Client: This site on a bacterial glutathione S-transferase mixes charged side chains, exposed hydrophobic groups and the backbone of a strand. How can a small binder cover the greasy parts while satisfying the polar ones?

The target is: MSEFLYHITSREEWSQAQSEYLPVNFAKEGFIHCSYHQQIVGSANKFFHGQRNLVLLKIIPQKITSNIVDENLEGGKVMFPHIYGPLPVDAVTQVIDFPCEQDGSFCLPQIG

The starting minibinder is: QHQQERHKTFKSPRAQELLAEGRRAVKEAQKTVPAGDKVKAKAVYEFMKAVLALAQQIEREDQQ

Predicted starting complex, target first:
């Protein structure tokens, strides 16, 4: 069984999803940026520092209907999974509150 | 049993380049996206789906 994928988004944006989730940023990027478990905190601190009201989506990759491409767009040596299409809401097995600390940094939340 | 077909890494420089060009075109065309404009997001999805399909074809060709 493949590893779970994780996606960081706002609670407000997630709450608007019905059968499929397609973040507003998809129109600008062309994909949904995801993380493997060990990449969550690094991504949060790099791209979401200080942002409030975030949630972490735990995603079953076998339920994703669009292509998933592991690629390195950031110039490092690490590949990240990118979903090139809408995310079915039923692929999300857990929605986890993801608050930042007072200084805006993130620590890994409890994931079931 | 075909879950792996949807989850891939492109090794061909030509396939990687095509995918990168597609992403750049989307960014250039979509510098401002109205809130809640699902028509634009769907159009971007259909465009990137086509780009990815072509990149996959190039990847297969370059593996020979």
């Amino acid at each position: 069984m493949s590893e779970f994928l994780y996606h960081i988004t706002s609670r407000e944006e997630w709450s608007q999803a019905q059968s499929e989730y397609l973040p507003v940023n998809f129109a600008k990027e062309g994909f949904i940026h995801c993380s493997y478990h060990q990449q969550i905190v690094g991504s949060a601190n790099k791209f979401f520092h200080g942002q409030r009201n975030l949630v972490l989506l735990k995603i079953i990759p076998q339920k994703i209907t669009s292509n998933i491409v592991d690629e390195n767009l950031e110039g490092g040596k690490v590949m990240f999974p990118h979903i090139y299409g809408p995310l079915p809401v039923d692929a999300v097995t857990q929605v986890i509150d993801f608050p930042c600390e007072q200084d805006g940094s993130f620590c890994l939340p409890q994931i079931g | 049993q075909h879950q792996q077909e949807r989850h891939k890494t492109f090794k061909s420089p030509r396939a990687q380049e095509l995918l990168a060009e597609g992403r750049r075109a989307v960014k250039e065309a979509q510098k401002t996206v109205p809130a809640g404009d699902k028509v634009k997001a769907k159009a971007v999805y259909e465009f990137m789906k086509a780009v990815l399909a072509l990149a996959q074809q190039i990847e297969r060709e370059d593996q020979q």

Consultant: We can compare each variant with its parent, the best design so far. All structures and outcomes here are computed predictions, and none is a measurement.

Client: What do Gln3→Thr and Leu52→Lys do to the binder?

Consultant: They bring a large predicted loss. Binder Gln3, in the opening loop, hydrogen-bonds to target Gln62, while Leu52 in helix 2 rests against target Asn67 and Tyr84. The variant has no reliable placement. Partly burying a charge may be costly, but either mutation could be responsible.

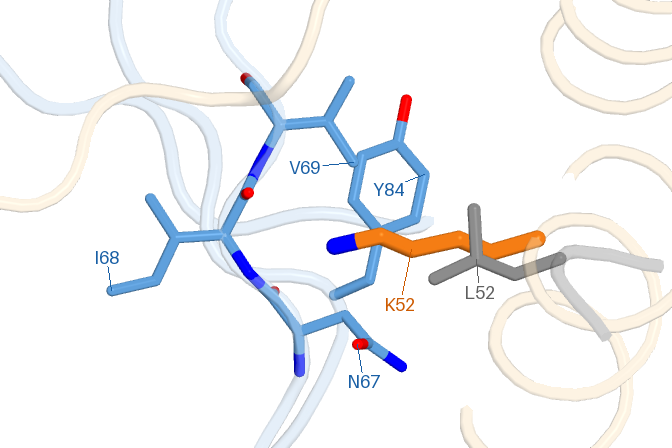
Leu52→Lys overlaid on the parent's pose near target Asn67 and Tyr84, with the old side chain gray, the new orange and target residues blue. Throughout, dashed lines are the polar contacts of just the one model drawn; the text counts only contacts that most of the models share.

Client: And Arg23→Asn with Leu52→Thr?

Consultant: The pair ranks far lower. In helix 1, Arg23 forms a salt bridge with target Glu71, hydrogen-bonds to Tyr84 and touches Phe31 and Leu73. The new contacts are uncertain, but asparagine lacks that charge and reach, and threonine offers less hydrophobic surface than leucine.

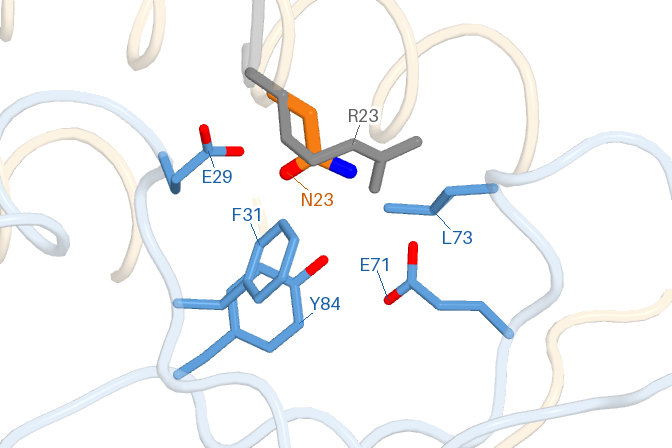
Arg23→Asn overlaid on the parent's pose near target Phe31, Glu71 and Tyr84.

Client: How about Arg6→Leu and His7→Trp?

Consultant: The modelled interface deteriorates sharply. In the parent's loop, Arg6 hydrogen-bonds to the backbone of target Ile64 and Ile68, and His7 to target Tyr36 and Asp70. No dependable pose emerges, perhaps because the greasier pair sacrifices side-chain hydrogen bonds.

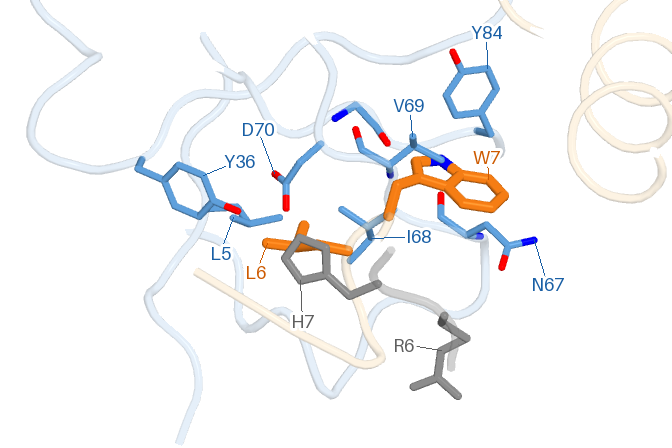
Arg6→Leu and His7→Trp overlaid on the parent's pose near target Tyr36, Ile68 and Asp70.

Client: What about His7→Asp alone?

Consultant: It scores far below the parent, and its placement is unresolved. Aspartate would put a negative charge near target Asp70, so repulsion plausibly replaces a hydrogen bond.

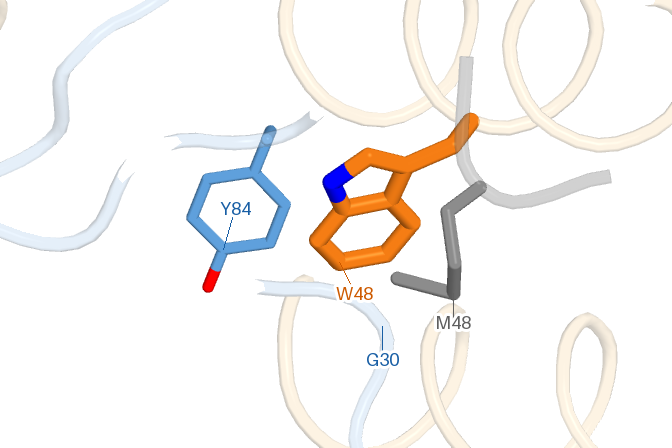
Met48→Trp near target Gly30 and Tyr84.

Client: That Met48→Trp mutation comes with Thr9→His, in the step just before His7→Asp. How does the pair fare?

Consultant: It is predicted to bind much worse. Loop residue Thr9 normally touches target Met79, and Met48 in helix 2 lies against target Tyr84. Bulkier rings may fit poorly, though, as with His7→Asp, there is no trustworthy pose to inspect.

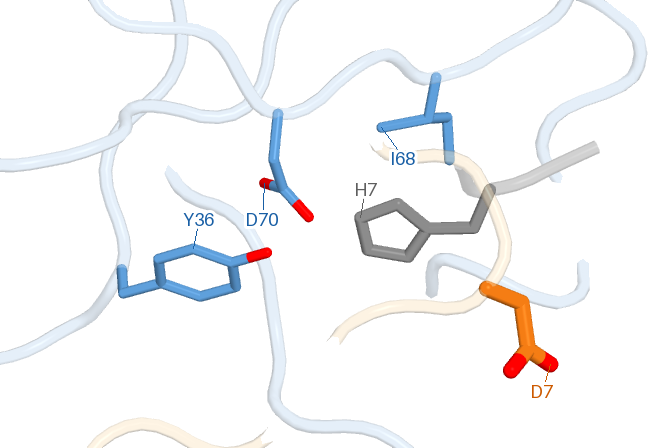
His7→Asp overlaid on the parent's pose near target Tyr36, Ile68 and Asp70.

Client: What happens with Lys31→Gln?

Consultant: It ranks far lower, with no settled pose. This binder loop residue has no lasting target contact in the parent, so the contacts do not explain the result.

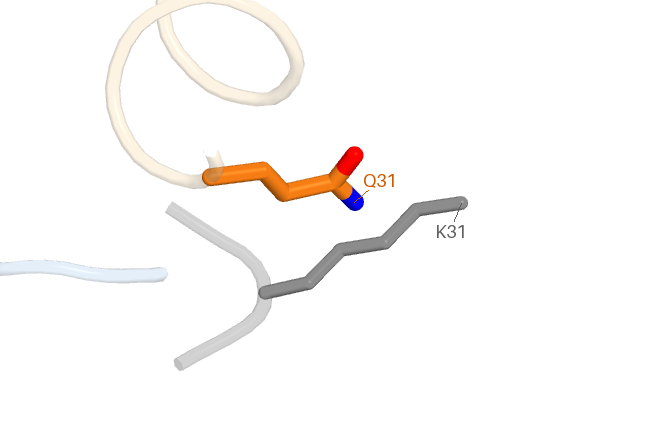
Lys31→Gln, with no target residue close enough to draw.

Client: And Val33→Thr with Leu52→Pro?

Consultant: The predicted loss is large. Loop position 33 has no steady partner before or after. Pro52 still meets target Asn67 and Tyr84, but binder Lys27 loses its salt bridge to target Glu29. Proline lacks the backbone NH that a helix uses for hydrogen bonding, so it may distort helix 2.

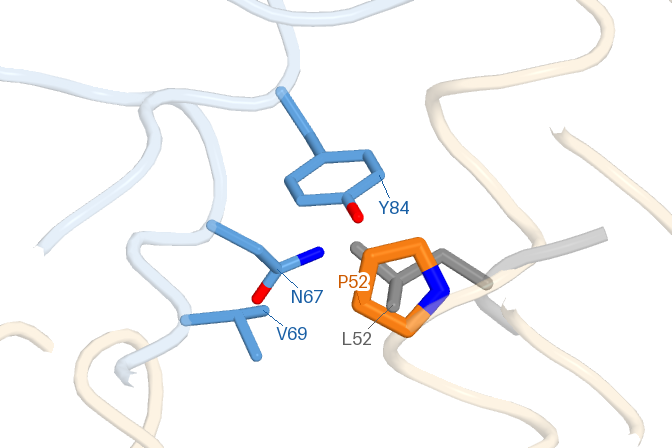
Leu52→Pro near target Asn67, Val69 and Tyr84.

Client: How does Leu19→Phe compare?

Consultant: It falls far below the parent. Leu19, in helix 1, sits against target Tyr84. Phenylalanine is also hydrophobic, so its larger, flat ring may be the difficulty, although the variant cannot be placed with confidence.

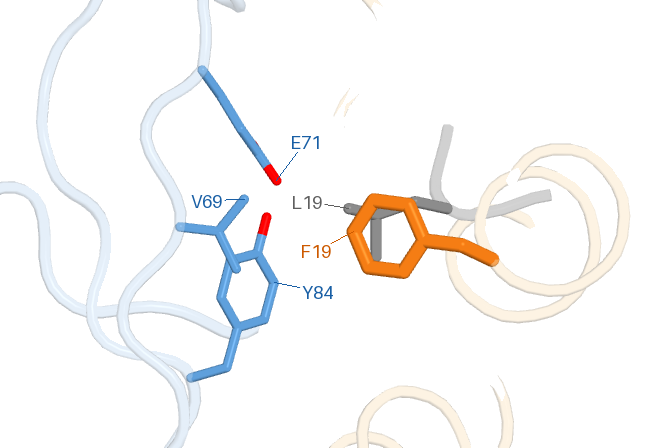
Leu19→Phe near target Val69, Glu71 and Tyr84.

Client: What about Arg23→Phe?

Consultant: The modelled interface deteriorates greatly, leaving no reliable pose. Phenylalanine can supply neither arginine's salt bridge to target Glu71 nor its hydrogen bond to Tyr84, which suggests that hydrophobic bulk is insufficient here.

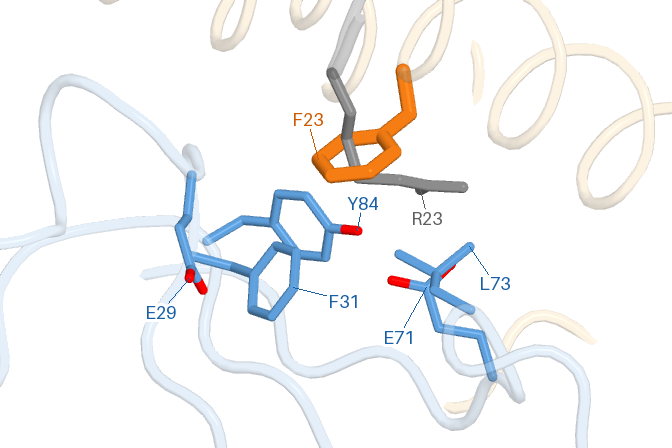
Arg23→Phe near target Phe31, Glu71 and Tyr84.

Client: And Phe10→Ala?

Consultant: Predicted binding is much worse. Phe10 in the binder's loop covers target Val69. The variant's arrangement is uncertain, but a methyl group probably leaves that hydrophobic spot exposed.

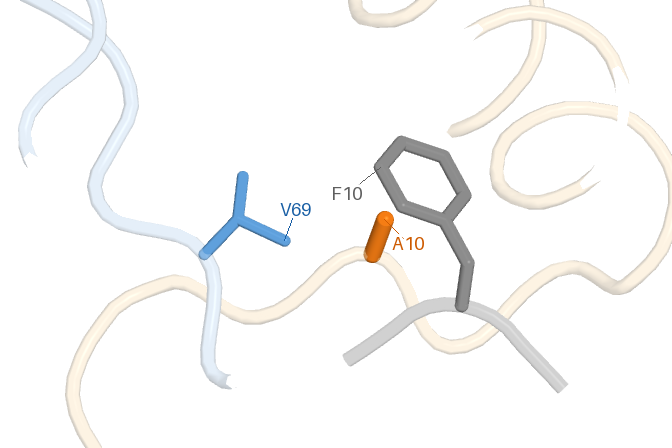
Phe10→Ala near target Val69.

Client: What does Lys42→Tyr do?

Consultant: It gives a predicted gain and becomes the parent. Lys42, in helix 2, has no persistent partner, whereas tyrosine hydrogen-bonds to target Glu20 and lies against Glu20 and Leu22. Its hydroxyl and ring seem suited to an acid beside a hydrophobic residue. Binder Ala41 also gains contact with target Ala27.

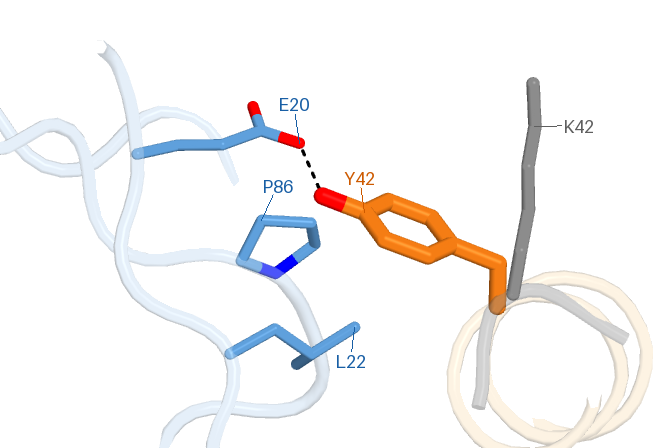
Lys42→Tyr near target Glu20, Leu22 and Pro86.

Client: Then what about Tyr42→Arg?

Consultant: That ranks lower, so tyrosine stays. Arginine forms a salt bridge with target Glu20 but gives up the packing against Glu20 and Leu22. Charge pairing apparently does not compensate for the ring.

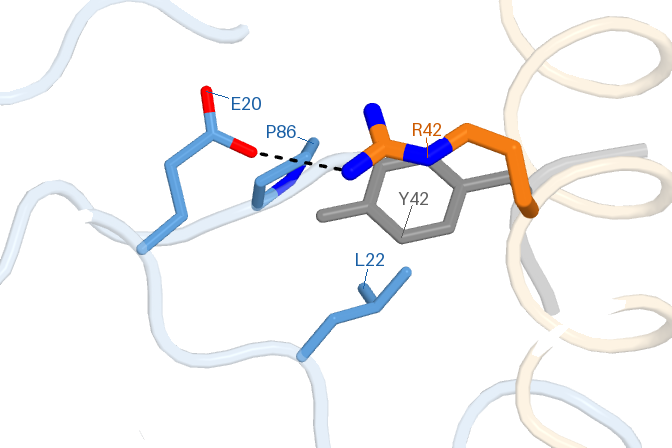
Tyr42→Arg near target Glu20, Leu22 and Pro86.

Client: How do His7→Trp and Lys38→Tyr fare together?

Consultant: They score below the parent. Trp7 touches target Leu5, Tyr36, Pro61 and Ile68, but lacks histidine's hydrogen bonds to Tyr36 and Asp70. In helix 2, Tyr38 keeps contact with target Val24 while losing lysine's bond to the Leu22 backbone. Binder Gln30 also loses its bond to the backbone of target Ala27. The added packing may not repay these polar losses.

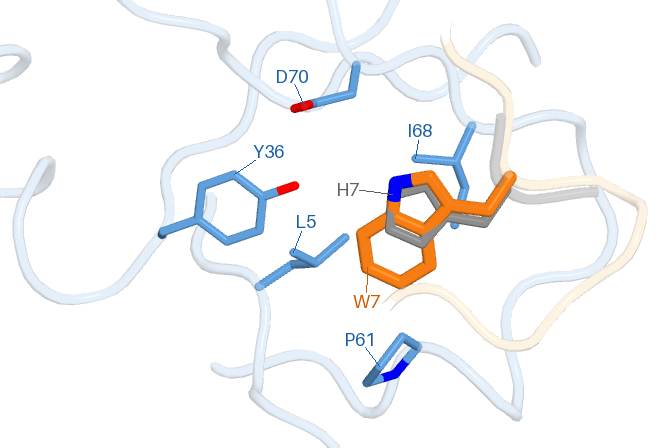
His7→Trp near target Leu5, Tyr36, Pro61, Ile68 and Asp70.

Client: And Gln30→Ala with Ala35→Asp?

Consultant: The modelled interface improves, and both carry forward. Ala30 in helix 1 still touches target Lys28, without glutamine's bond to the Ala27 backbone. Loop position 35, previously unengaged, now meets target Val24 and forms a salt bridge with Lys28. Binder Gly36 gains a backbone hydrogen bond with target Val24, while Met48 loses contact with target Gly30. Anchoring the loop may help, but neither mutation is tested alone.

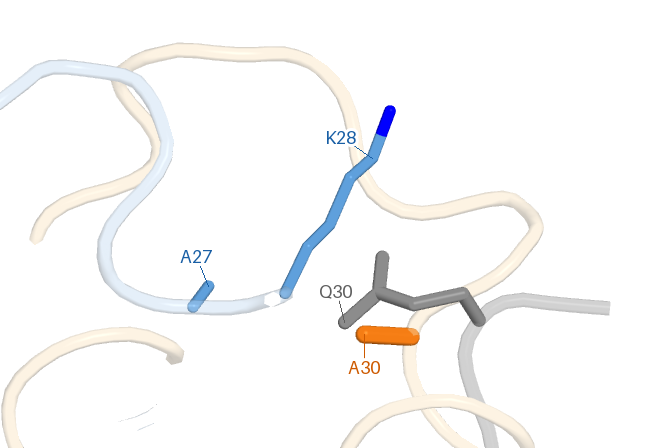
Gln30→Ala near target Ala27 and Lys28.

Client: What comes of Lys8→Phe and Arg23→Lys?

Consultant: This variant is predicted to bind better, and both are kept. In the loop, Phe8 trades a hydrogen bond to target Asn67 for packing against Asn67 and Val69, preserving the backbone bonds to Ile68 and Asp70. Lys23 retains arginine's interactions with target Glu71, Tyr84 and Phe31, though not Leu73. Binder Thr9 now touches target Asp70 and bonds to its backbone. Better cover of the strand may contribute, but the two effects cannot be separated.

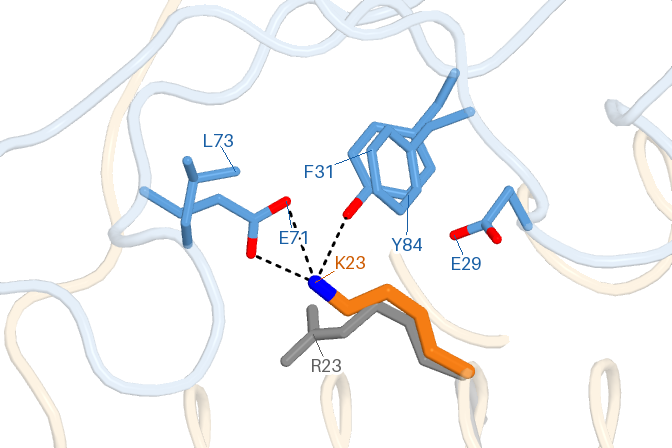
Arg23→Lys near target Phe31, Glu71, Leu73 and Tyr84.

Client: How about His7→Met with Tyr45→Val?

Consultant: This step is a predicted loss, so the parent stands. Met7 touches target Ile68 and Asp70 without histidine's hydrogen bonds. Val45, in helix 2, keeps target Phe26, Gly85 and Pro86 and adds Leu22, but loses Tyr84. Binder Lys38 and Ala41 gain contacts around target Leu22, while Thr9 lets go of target Asp70 and Lys27 loses its salt bridge to Glu29. Either mutation may be at fault.

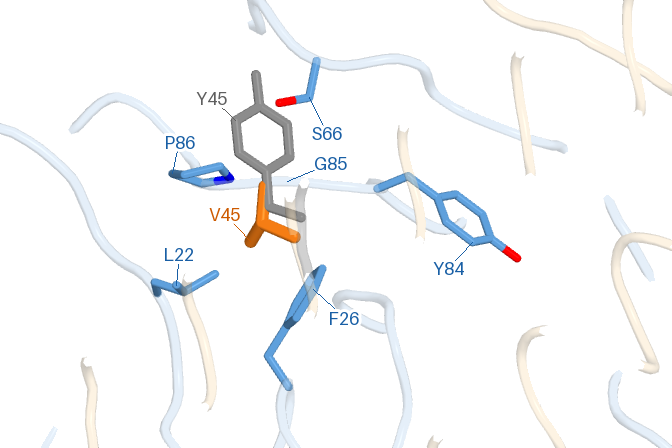
Tyr45→Val near target Leu22, Phe26, Tyr84 and Pro86.

Client: Which design ranks highest overall?

Consultant: The one carrying Lys8→Phe, Arg23→Lys, Gln30→Ala, Ala35→Asp and Lys42→Tyr. It ranks far above the start, with a confidently predicted interface.

Its sequence is: QHQQERHFTFKSPRAQELLAEGKRAVKEAAKTVPDGDKVKAYAVYEFMKAVLALAQQIEREDQQ

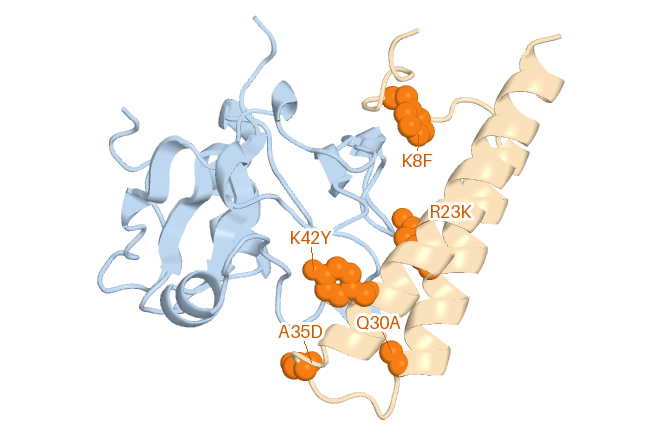
The final complex, with the target pale blue, the binder pale orange and side chains that differ from the start as orange spheres.

Client: So what does this target want from a binder?

Consultant: The predictions favor a loop whose backbone pairs with target Ile68 and Asp70, with histidine at binder position 7 for hydrogen bonds and phenylalanines at 8 and 10 over target Val69. Around target Tyr84, they favor binder Leu19, Tyr45, Met48 and Leu52, plus a long, positive side chain at 23 to reach target Glu71. Binder Tyr42 suits target Glu20 and Leu22, while a small residue at 30 and an acid at 35 suit target Lys28. Support for positions 8, 30, 35, 45, 48 and 52 comes only from paired mutations.

They disfavor an acid at 7, a small residue at 10, phenylalanine at 19 or 23, exchanging the ring at 42 for a positive charge, and probably proline within helix 2.